The salivary secreted peptide of the stable fly, Stomoxys calcitrans, posed a mixed chemical problem. The site joined lysine-rich strands to a loop bearing a tryptophan and a phenylalanine, so a binder had to meet charged, water-loving groups and large greasy rings side by side.

Target sequence: MRSLLFFAMMATLATVALSRSGFWGHRESGDTLIYSKDIQVSAKTDKIVTKKVSYDPWFSRPRITAVVVTDNFKDSYGAEPTLLRGGVGQKYVNILLTGQMSKGIDSTVKIYGKK

Starting binder, a 77-residue minibinder: HEELMREFRDIFERKMAEIQQEVAEIRQRAAAVRAGGGGSEEDQDYLAFLEQDEADLLEDNAEKMQPFLAERRALLQ

Modelled complex:
């Protein structure tokens, strides 16, 4: 995971996260922002840190129209988002953020939905 | 109105029971490790993982509880 090609792919994924790869679904007329959370996890030397993000409300469960994960790092060291369960078209979503070796996480998760 | 308030109460009670059950399961696993000796580095790493798992569980549910309570408060107005 240390080739120049791998880093170019991760930078592309971070860029596409601001466009398509970190953006699932599409905004719909009448949807609203139903969840927003900033995720910050400190780096650990020689380790990969992860963070699970869960949107599964106890009541009033709108249908998800879009999931947007923004990498807030200014370079190619941002975390990779993965949808574990749920997502667009569902009423819940579980997301895994996986940091890079010896790097932390600094991401923003926004979820849109409508009833 | 009264039926919706009962629904909020039923949801709250069910979620609290689920949280208590999950915490109890985590604590039972920790107790089993300690009963088996618990002295190895692997055992201590696993115990630390279980403690973090409980903390994460409680934090996650506390976050979900806030908008639920806000909806209940809005209903009472």
């Amino acid at each position: 995971m240390r080739s120049l090609l791998f880093f170019a792919m991760m930078a592309t994924l971070a860029t596409v996260a601001l466009s398509r790869s970190g953006f699932w679904g599409h905004r719909e007329s009448g949807d609203t922002l139903i969840y927003s959370k900033d995720i910050q996890v400190s780096a650990k030397t020689d380790k990969i840190v992860t963070k699970k993000v869960s949107y599964d409300p106890w009541f009033s469960r709108p249908r998800i129209t879009a999931v947007v994960v923004t990498d807030n790092f200014k370079d190619s060291y941002g975390a990779e988002p993965t949808l574990l369960r749920g997502g667009v078209g569902q009423k819940y979503v579980n997301i895994l953020l996986t940091g890079q070796m010896s790097k932390g996480i600094d991401s923003t998760v926004k979820i849109y939905g409508k009833k | 109105h009264e039926e919706l308030m009962r629904e909020f109460r039923d949801i709250f009670e069910r979620k609290m029971a689920e949280i208590q059950q999950e915490v109890a399961e985590i604590r039972q696993r920790a107790a089993a490790v300690r009963a088996g000796g618990g002295g190895s580095e692997e055992d201590q790493d696993y115990l630390a993982f279980l403690e973090q798992d409980e903390a994460d569980l409680l934090e996650d549910n506390a976050e979900k509880m806030q908008p639920f309570l806000a909806e209940r408060r809005a209903l009472l107005q």

In the starting complex, both binder helices gathered around the target's aromatic loop. Binder F8 and I11 lay against target F59, binder F12, K15, K64 and M65 against target W58, and binder F68 against both. On the strands, binder E63 formed a salt bridge with target K37.

All structures and binding outcomes described here were computed, and none was measured. Each mutant was made from the best design so far, the incumbent, and compared with it.

## Mutant 1: position 7

Changing E to Y at position 7 weakened predicted binding. The glutamate, on the first helix, had only grazed target F59, and the tyrosine found no lasting contact despite having another ring nearby. Binder N61 gained a hydrogen bond to target W58, so the contacts offered no clear reason for the decline. The starting design stayed.

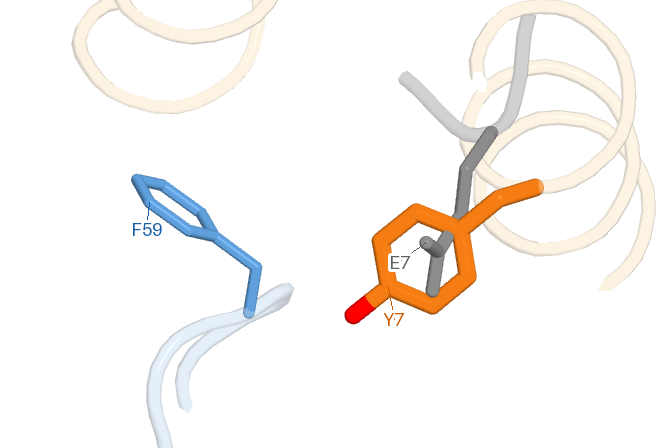
E to Y at position 7 beside target F59, with the old side chain in gray, the new one in orange and the target in blue. Here and below, any dashes link polar atoms that lie close in one sampled model; a bond that most other predictions lack is treated as absent in the text.

## Mutant 2: positions 65 and 71

With M to G at position 65 and E to D at position 71, the design was far less likely to bind, by the model. Both sat on the second helix, where M65 had rested against target W58 and E71 had brushed target F59 and S60. The mutant could not be placed reliably on the target. Glycine removes side-chain packing and tends to destabilize helices, a plausible cause, but neither substitution was tested alone. Both were dropped.

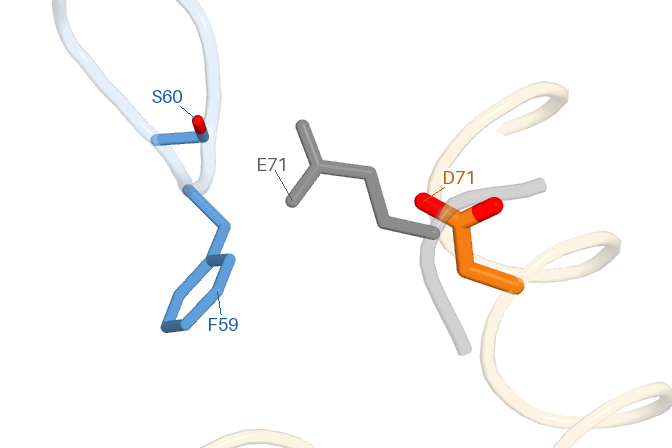
E to D at position 71 near target F59 and S60, with the mutant laid onto the earlier design's pose.

## Mutant 3: position 64

The substitution of K to H at position 64 was expected to enhance affinity. On the second helix, the lysine had hydrogen-bonded to target S54 and leaned on target D56 and W58. Histidine instead made hydrogen bonds to the backbone of target S54 and D56 and nestled against the stretch from Y55 to W58. Its compact ring, able to donate and accept hydrogen bonds, probably suited this junction of strand and loop.

Elsewhere, binder K15 gained a salt bridge with target D56, and binder D53 and D56 met target K52 and K51, respectively, although binder F68 left target F59. This mutant became the incumbent.

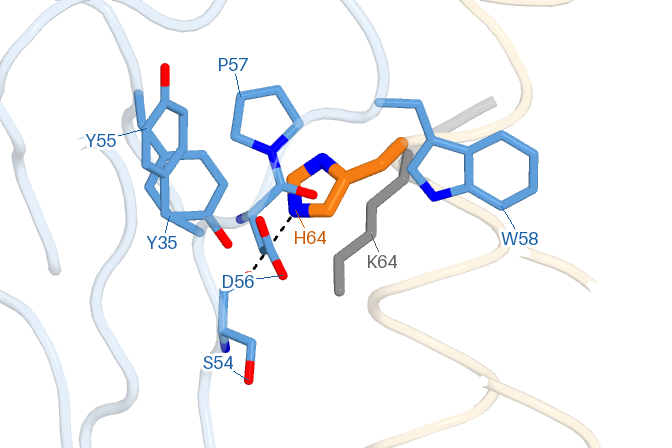
K to H at position 64, with target Y35 and the stretch from S54 to W58.

## Mutant 4: position 52

Predicted binding was weaker after Q to E at position 52. This second-helix glutamine had lightly touched target T50 and K51, while the glutamate merely skimmed T50. No salt bridge formed despite the neighboring lysine, and binder F68 regained target F59. These small shifts did not explain the loss, and Q52 was retained.

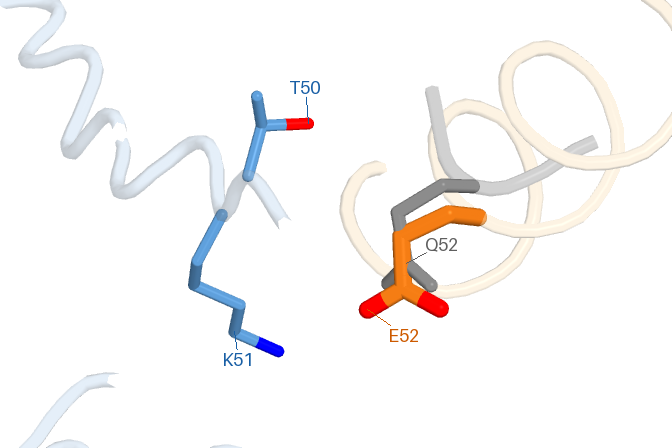
Q to E at position 52 beside target T50 and K51.

## Mutant 5: position 64

The mutant carrying H to Y at position 64 was expected to be a much weaker binder. Tyrosine kept the same backbone hydrogen bonds and packing partners, but other contacts changed. Binder D56 lost its hold on target K52, and binder F8 left target F59 as F68 returned to it. Like charges also drew together: binder R14 with target R61, and binder E18 with target D56. The larger ring may have fitted only by shifting the rest of the binder. Histidine stayed.

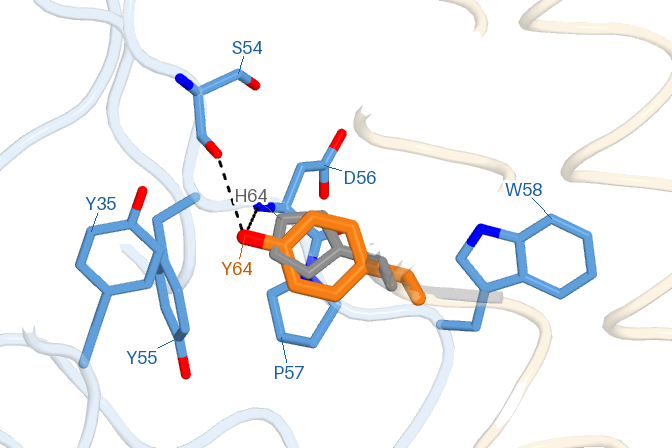
H to Y at position 64, with target Y35 and the stretch from S54 to W58.

## Mutant 6: positions 19 and 64

Combining I to L at position 19 with H to S at position 64 made binding far less likely, by the model. Binder I19, on the first helix, had been at the fringe of target W58, whereas H64 had engaged both backbone and side chains there. No dependable pose emerged for the mutant. Serine was probably too small to replace the ring, although the leucine's share could not be separated. Neither was kept.

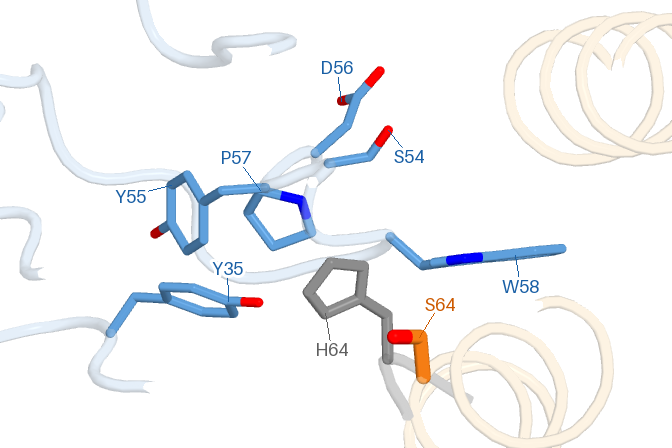
H to S at position 64, with target Y35 and the stretch from S54 to W58.

## Mutant 7: position 60

Changing D to N at position 60 strengthened predicted binding. The second-helix aspartate had formed a salt bridge with target K37, lain against V53 and S54, and hydrogen-bonded to the S54 backbone. Asparagine gave up the salt bridge, kept the rest and added a hydrogen bond to the backbone of target K52. Meanwhile, hydrogen bonds from binder N61 to target W58 and from binder H64 to target S54 disappeared.

A neutral group may have suited this spot because pressing a carboxylate against a strand strips away tightly held water. N60 was carried forward.

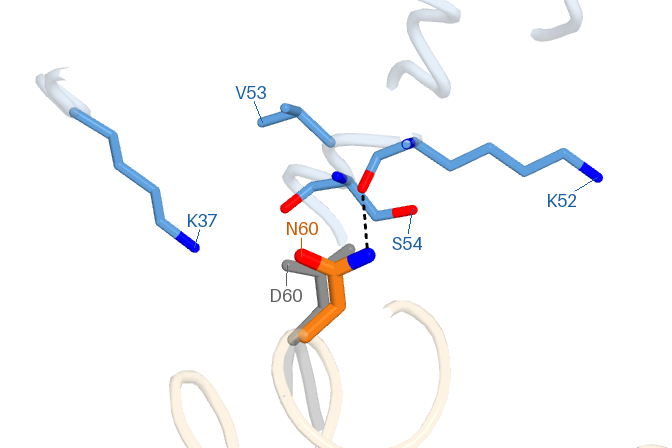
D to N at position 60, with target K37, K52, V53 and S54.

## Mutant 8: position 65

Predicted binding was essentially unchanged by M to E at position 65. Glutamate lay against target W58 as methionine had, and binder M16 also reached that ring. The carbon portion of glutamate perhaps supplied enough surface, suggesting that methionine itself was not essential. The incumbent remained, with M65.

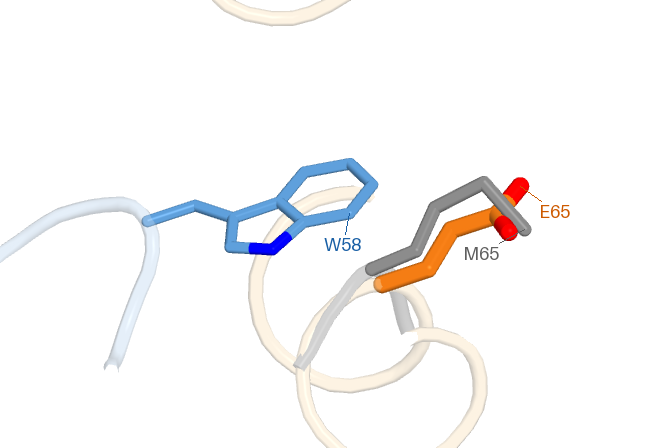
M to E at position 65 beside target W58.

## Mutant 9: position 60

After N to S at position 60, the design was about as likely to bind, by the model. Serine lost the hydrogen bonds to the backbone of target K52 and S54 and only just reached S54. This cast the earlier gain in a different light: removing aspartate's charge probably mattered more than adding asparagine's hydrogen bond. The incumbent kept N60.

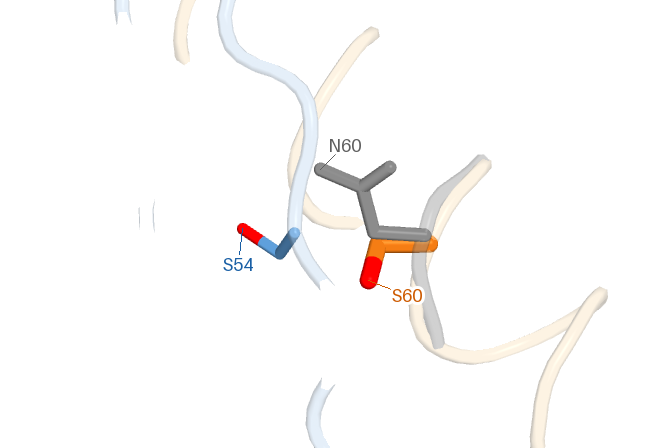
N to S at position 60 near target S54, with the old binder laid onto the new pose.

## Mutant 10: position 56

The substitution of D to N at position 56 was expected to reduce affinity sharply. Binder D56, on the second helix, had sat against target K51 and K52, forming a salt bridge with the former and a hydrogen bond to the backbone of the latter. Asparagine still touched and hydrogen-bonded to K51, but lost the charge pairing and the hold on K52.

Binder D53 and N60 also lost contacts with target K52, and binder K15 its salt bridge with target D56. A new hydrogen bond from binder Q52 to the backbone of target T50 did not compensate. Unlike at position 60, the charge here appeared to anchor the helix, and the aspartate stayed.

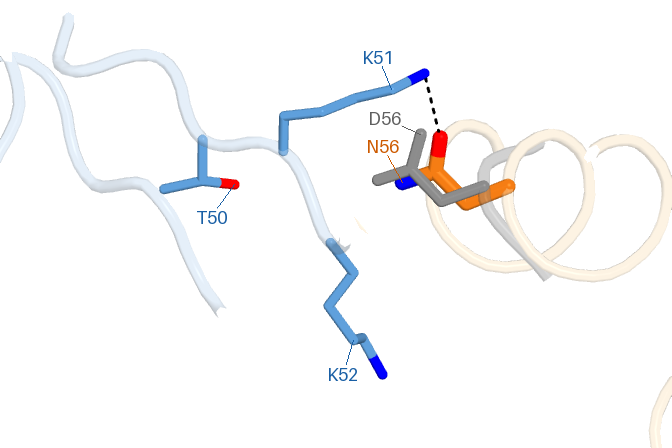
D to N at binder position 56, with target T50, K51 and K52.

## Mutant 11: positions 15 and 57

With K to R at position 15 and L to T at position 57, the mutant was expected to be a stronger binder. On the first helix, arginine preserved lysine's salt bridge with target D56 and its contact with W58, and added a hydrogen bond to the backbone of target P57, despite nearing the positive target R61. On the second, threonine hydrogen-bonded to target K52, where leucine had had no steady partner.

Binder N60 gained a hydrogen bond to target S54, while binder E41 and D53 lost contacts with target K47 and K52, respectively. Either new side chain could have helped through its added polar contact, and both entered the incumbent.

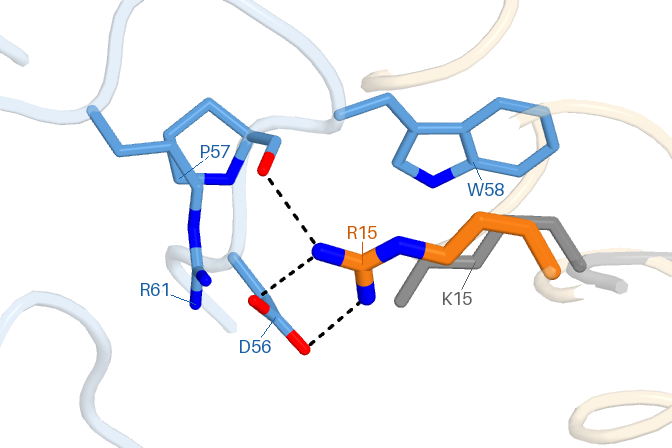
K to R at position 15, with target D56, P57, W58 and R61.

## Mutant 12: position 48

Changing A to D at position 48 left predicted affinity about level. The second-helix alanine had made no persistent contact, and aspartate formed a salt bridge with target K47. At the edge of the interface, that pairing may have been worth little more than leaving both charges in water. It was not adopted.

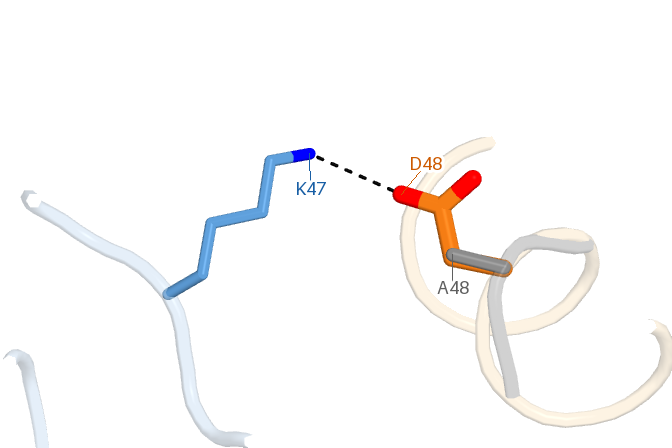
A to D at position 48 beside target K47.

## Mutant 13: position 67

By the model, P to S at position 67 made binding more likely. Neither residue steadily touched the target. However, binder I11 reached target W58, binder E71 hydrogen-bonded to target S60, and binder H64 shifted its packing from target P57 to S54. Proline lacks the backbone hydrogen used in helical bonding, so its removal may have let the second helix settle differently against the loop. S67 joined the incumbent.

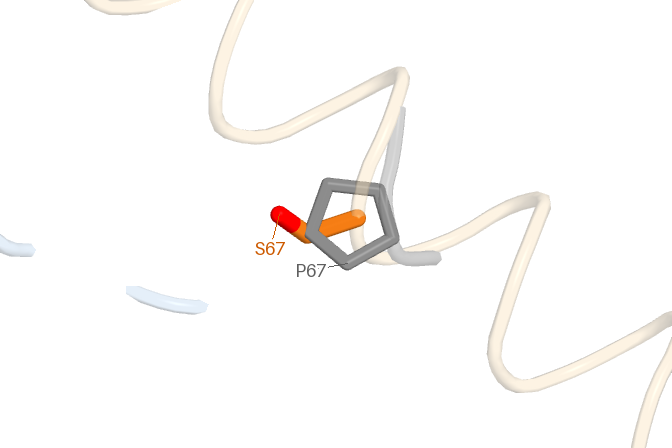
P to S at position 67, with the old binder laid onto the new pose and no target residue close enough to draw.

## Mutant 14: position 8

Expected affinity held steady with F to L at position 8. Leucine took over the first-helix contact with target F59, and binder I11 joined it. A hydrophobic side chain seemed sufficient here, even without a ring. The incumbent kept F8.

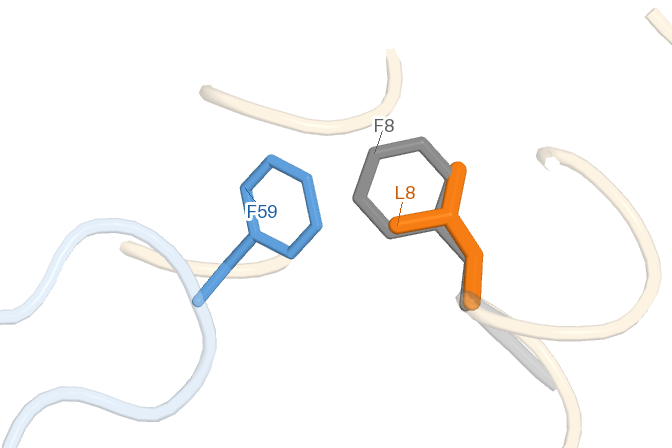
F to L at position 8 beside target F59.

## Mutant 15: positions 56 and 65

Together, D to W at position 56 and M to W at position 65 were expected to reduce affinity greatly. Binder D56 had held target K51 and K52, and binder M65 had adjoined target W58, but the mutant had no trustworthy placement. Losing the charge at position 56 fitted the earlier asparagine result, though crowding by either tryptophan could also have contributed. The pair was discarded.

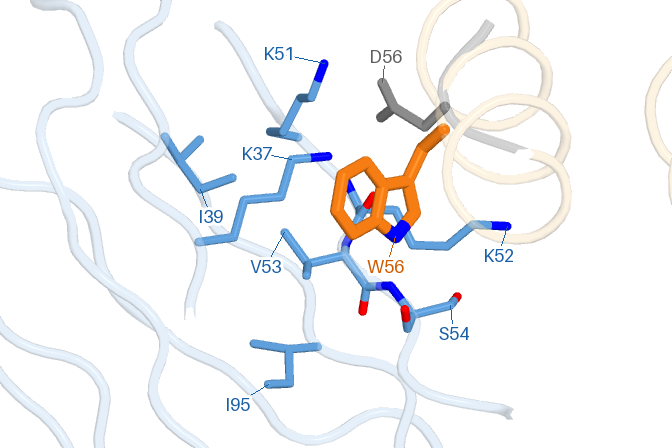
D to W at binder position 56 near target K37, K51, K52 and V53, with the mutant laid onto the earlier design's pose.

## Mutant 16: position 46

Predicted binding was much the same after Y to F at position 46. Neither ring made sustained contact with the target from this second-helix position, so the hydroxyl group probably had little to contribute. The incumbent was unchanged.

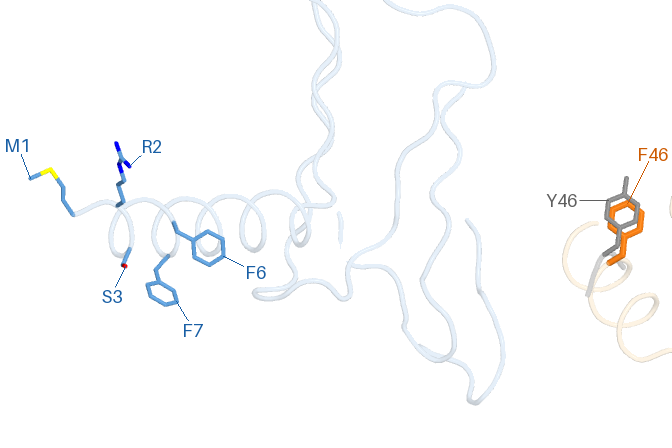
Y to F at position 46, with target M1, R2, S3, F6 and F7.

## The resulting design and its interface

The best design was mutant 13, which carried K to R at position 15, L to T at position 57, D to N at position 60, K to H at position 64 and P to S at position 67. Its predicted binding was far stronger than that of the starting design, and its interface was modelled with confidence.

Final sequence: HEELMREFRDIFERRMAEIQQEVAEIRQRAAAVRAGGGGSEEDQDYLAFLEQDEADTLENNAEHMQSFLAERRALLQ

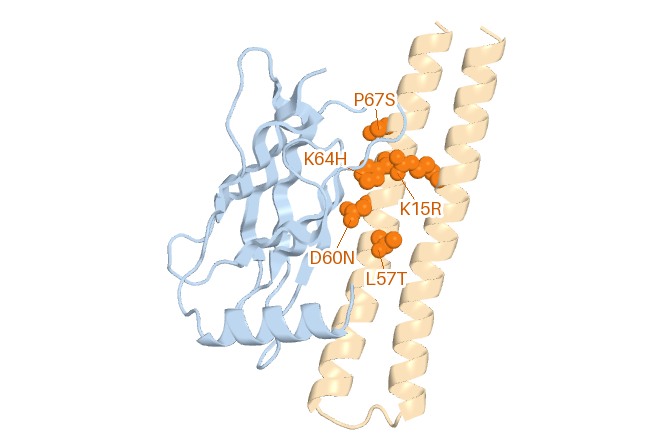
The whole final complex, with the target in pale blue, the binder in pale orange and the side chains that differ from the start as orange spheres.

The predictions favored a binder that covered target W58 and F59 with nonpolar surface, supplied by residues including F8, I11, F12, M65 and F68, with leucine tolerated at position 8 and glutamate at 65. Along the strand and into the loop, they favored a negative charge at binder position 56 facing target K51 and K52, a small neutral polar residue at 60, and histidine at 64 against the target backbone. Arginine at 15 and threonine at 57 were favored as a pair, and serine was preferred over proline at 67.

The predictions argued against neutralizing binder position 56, placing aspartate at 60, or exchanging the histidine at 64 for a longer or bulkier residue. Glycine and tryptophan at 65 were suspect, though neither was tested alone. Extra acids at binder positions 48 and 52 brought no predicted gain: even on this lysine-rich target, the value of a negative charge depended on where it sat.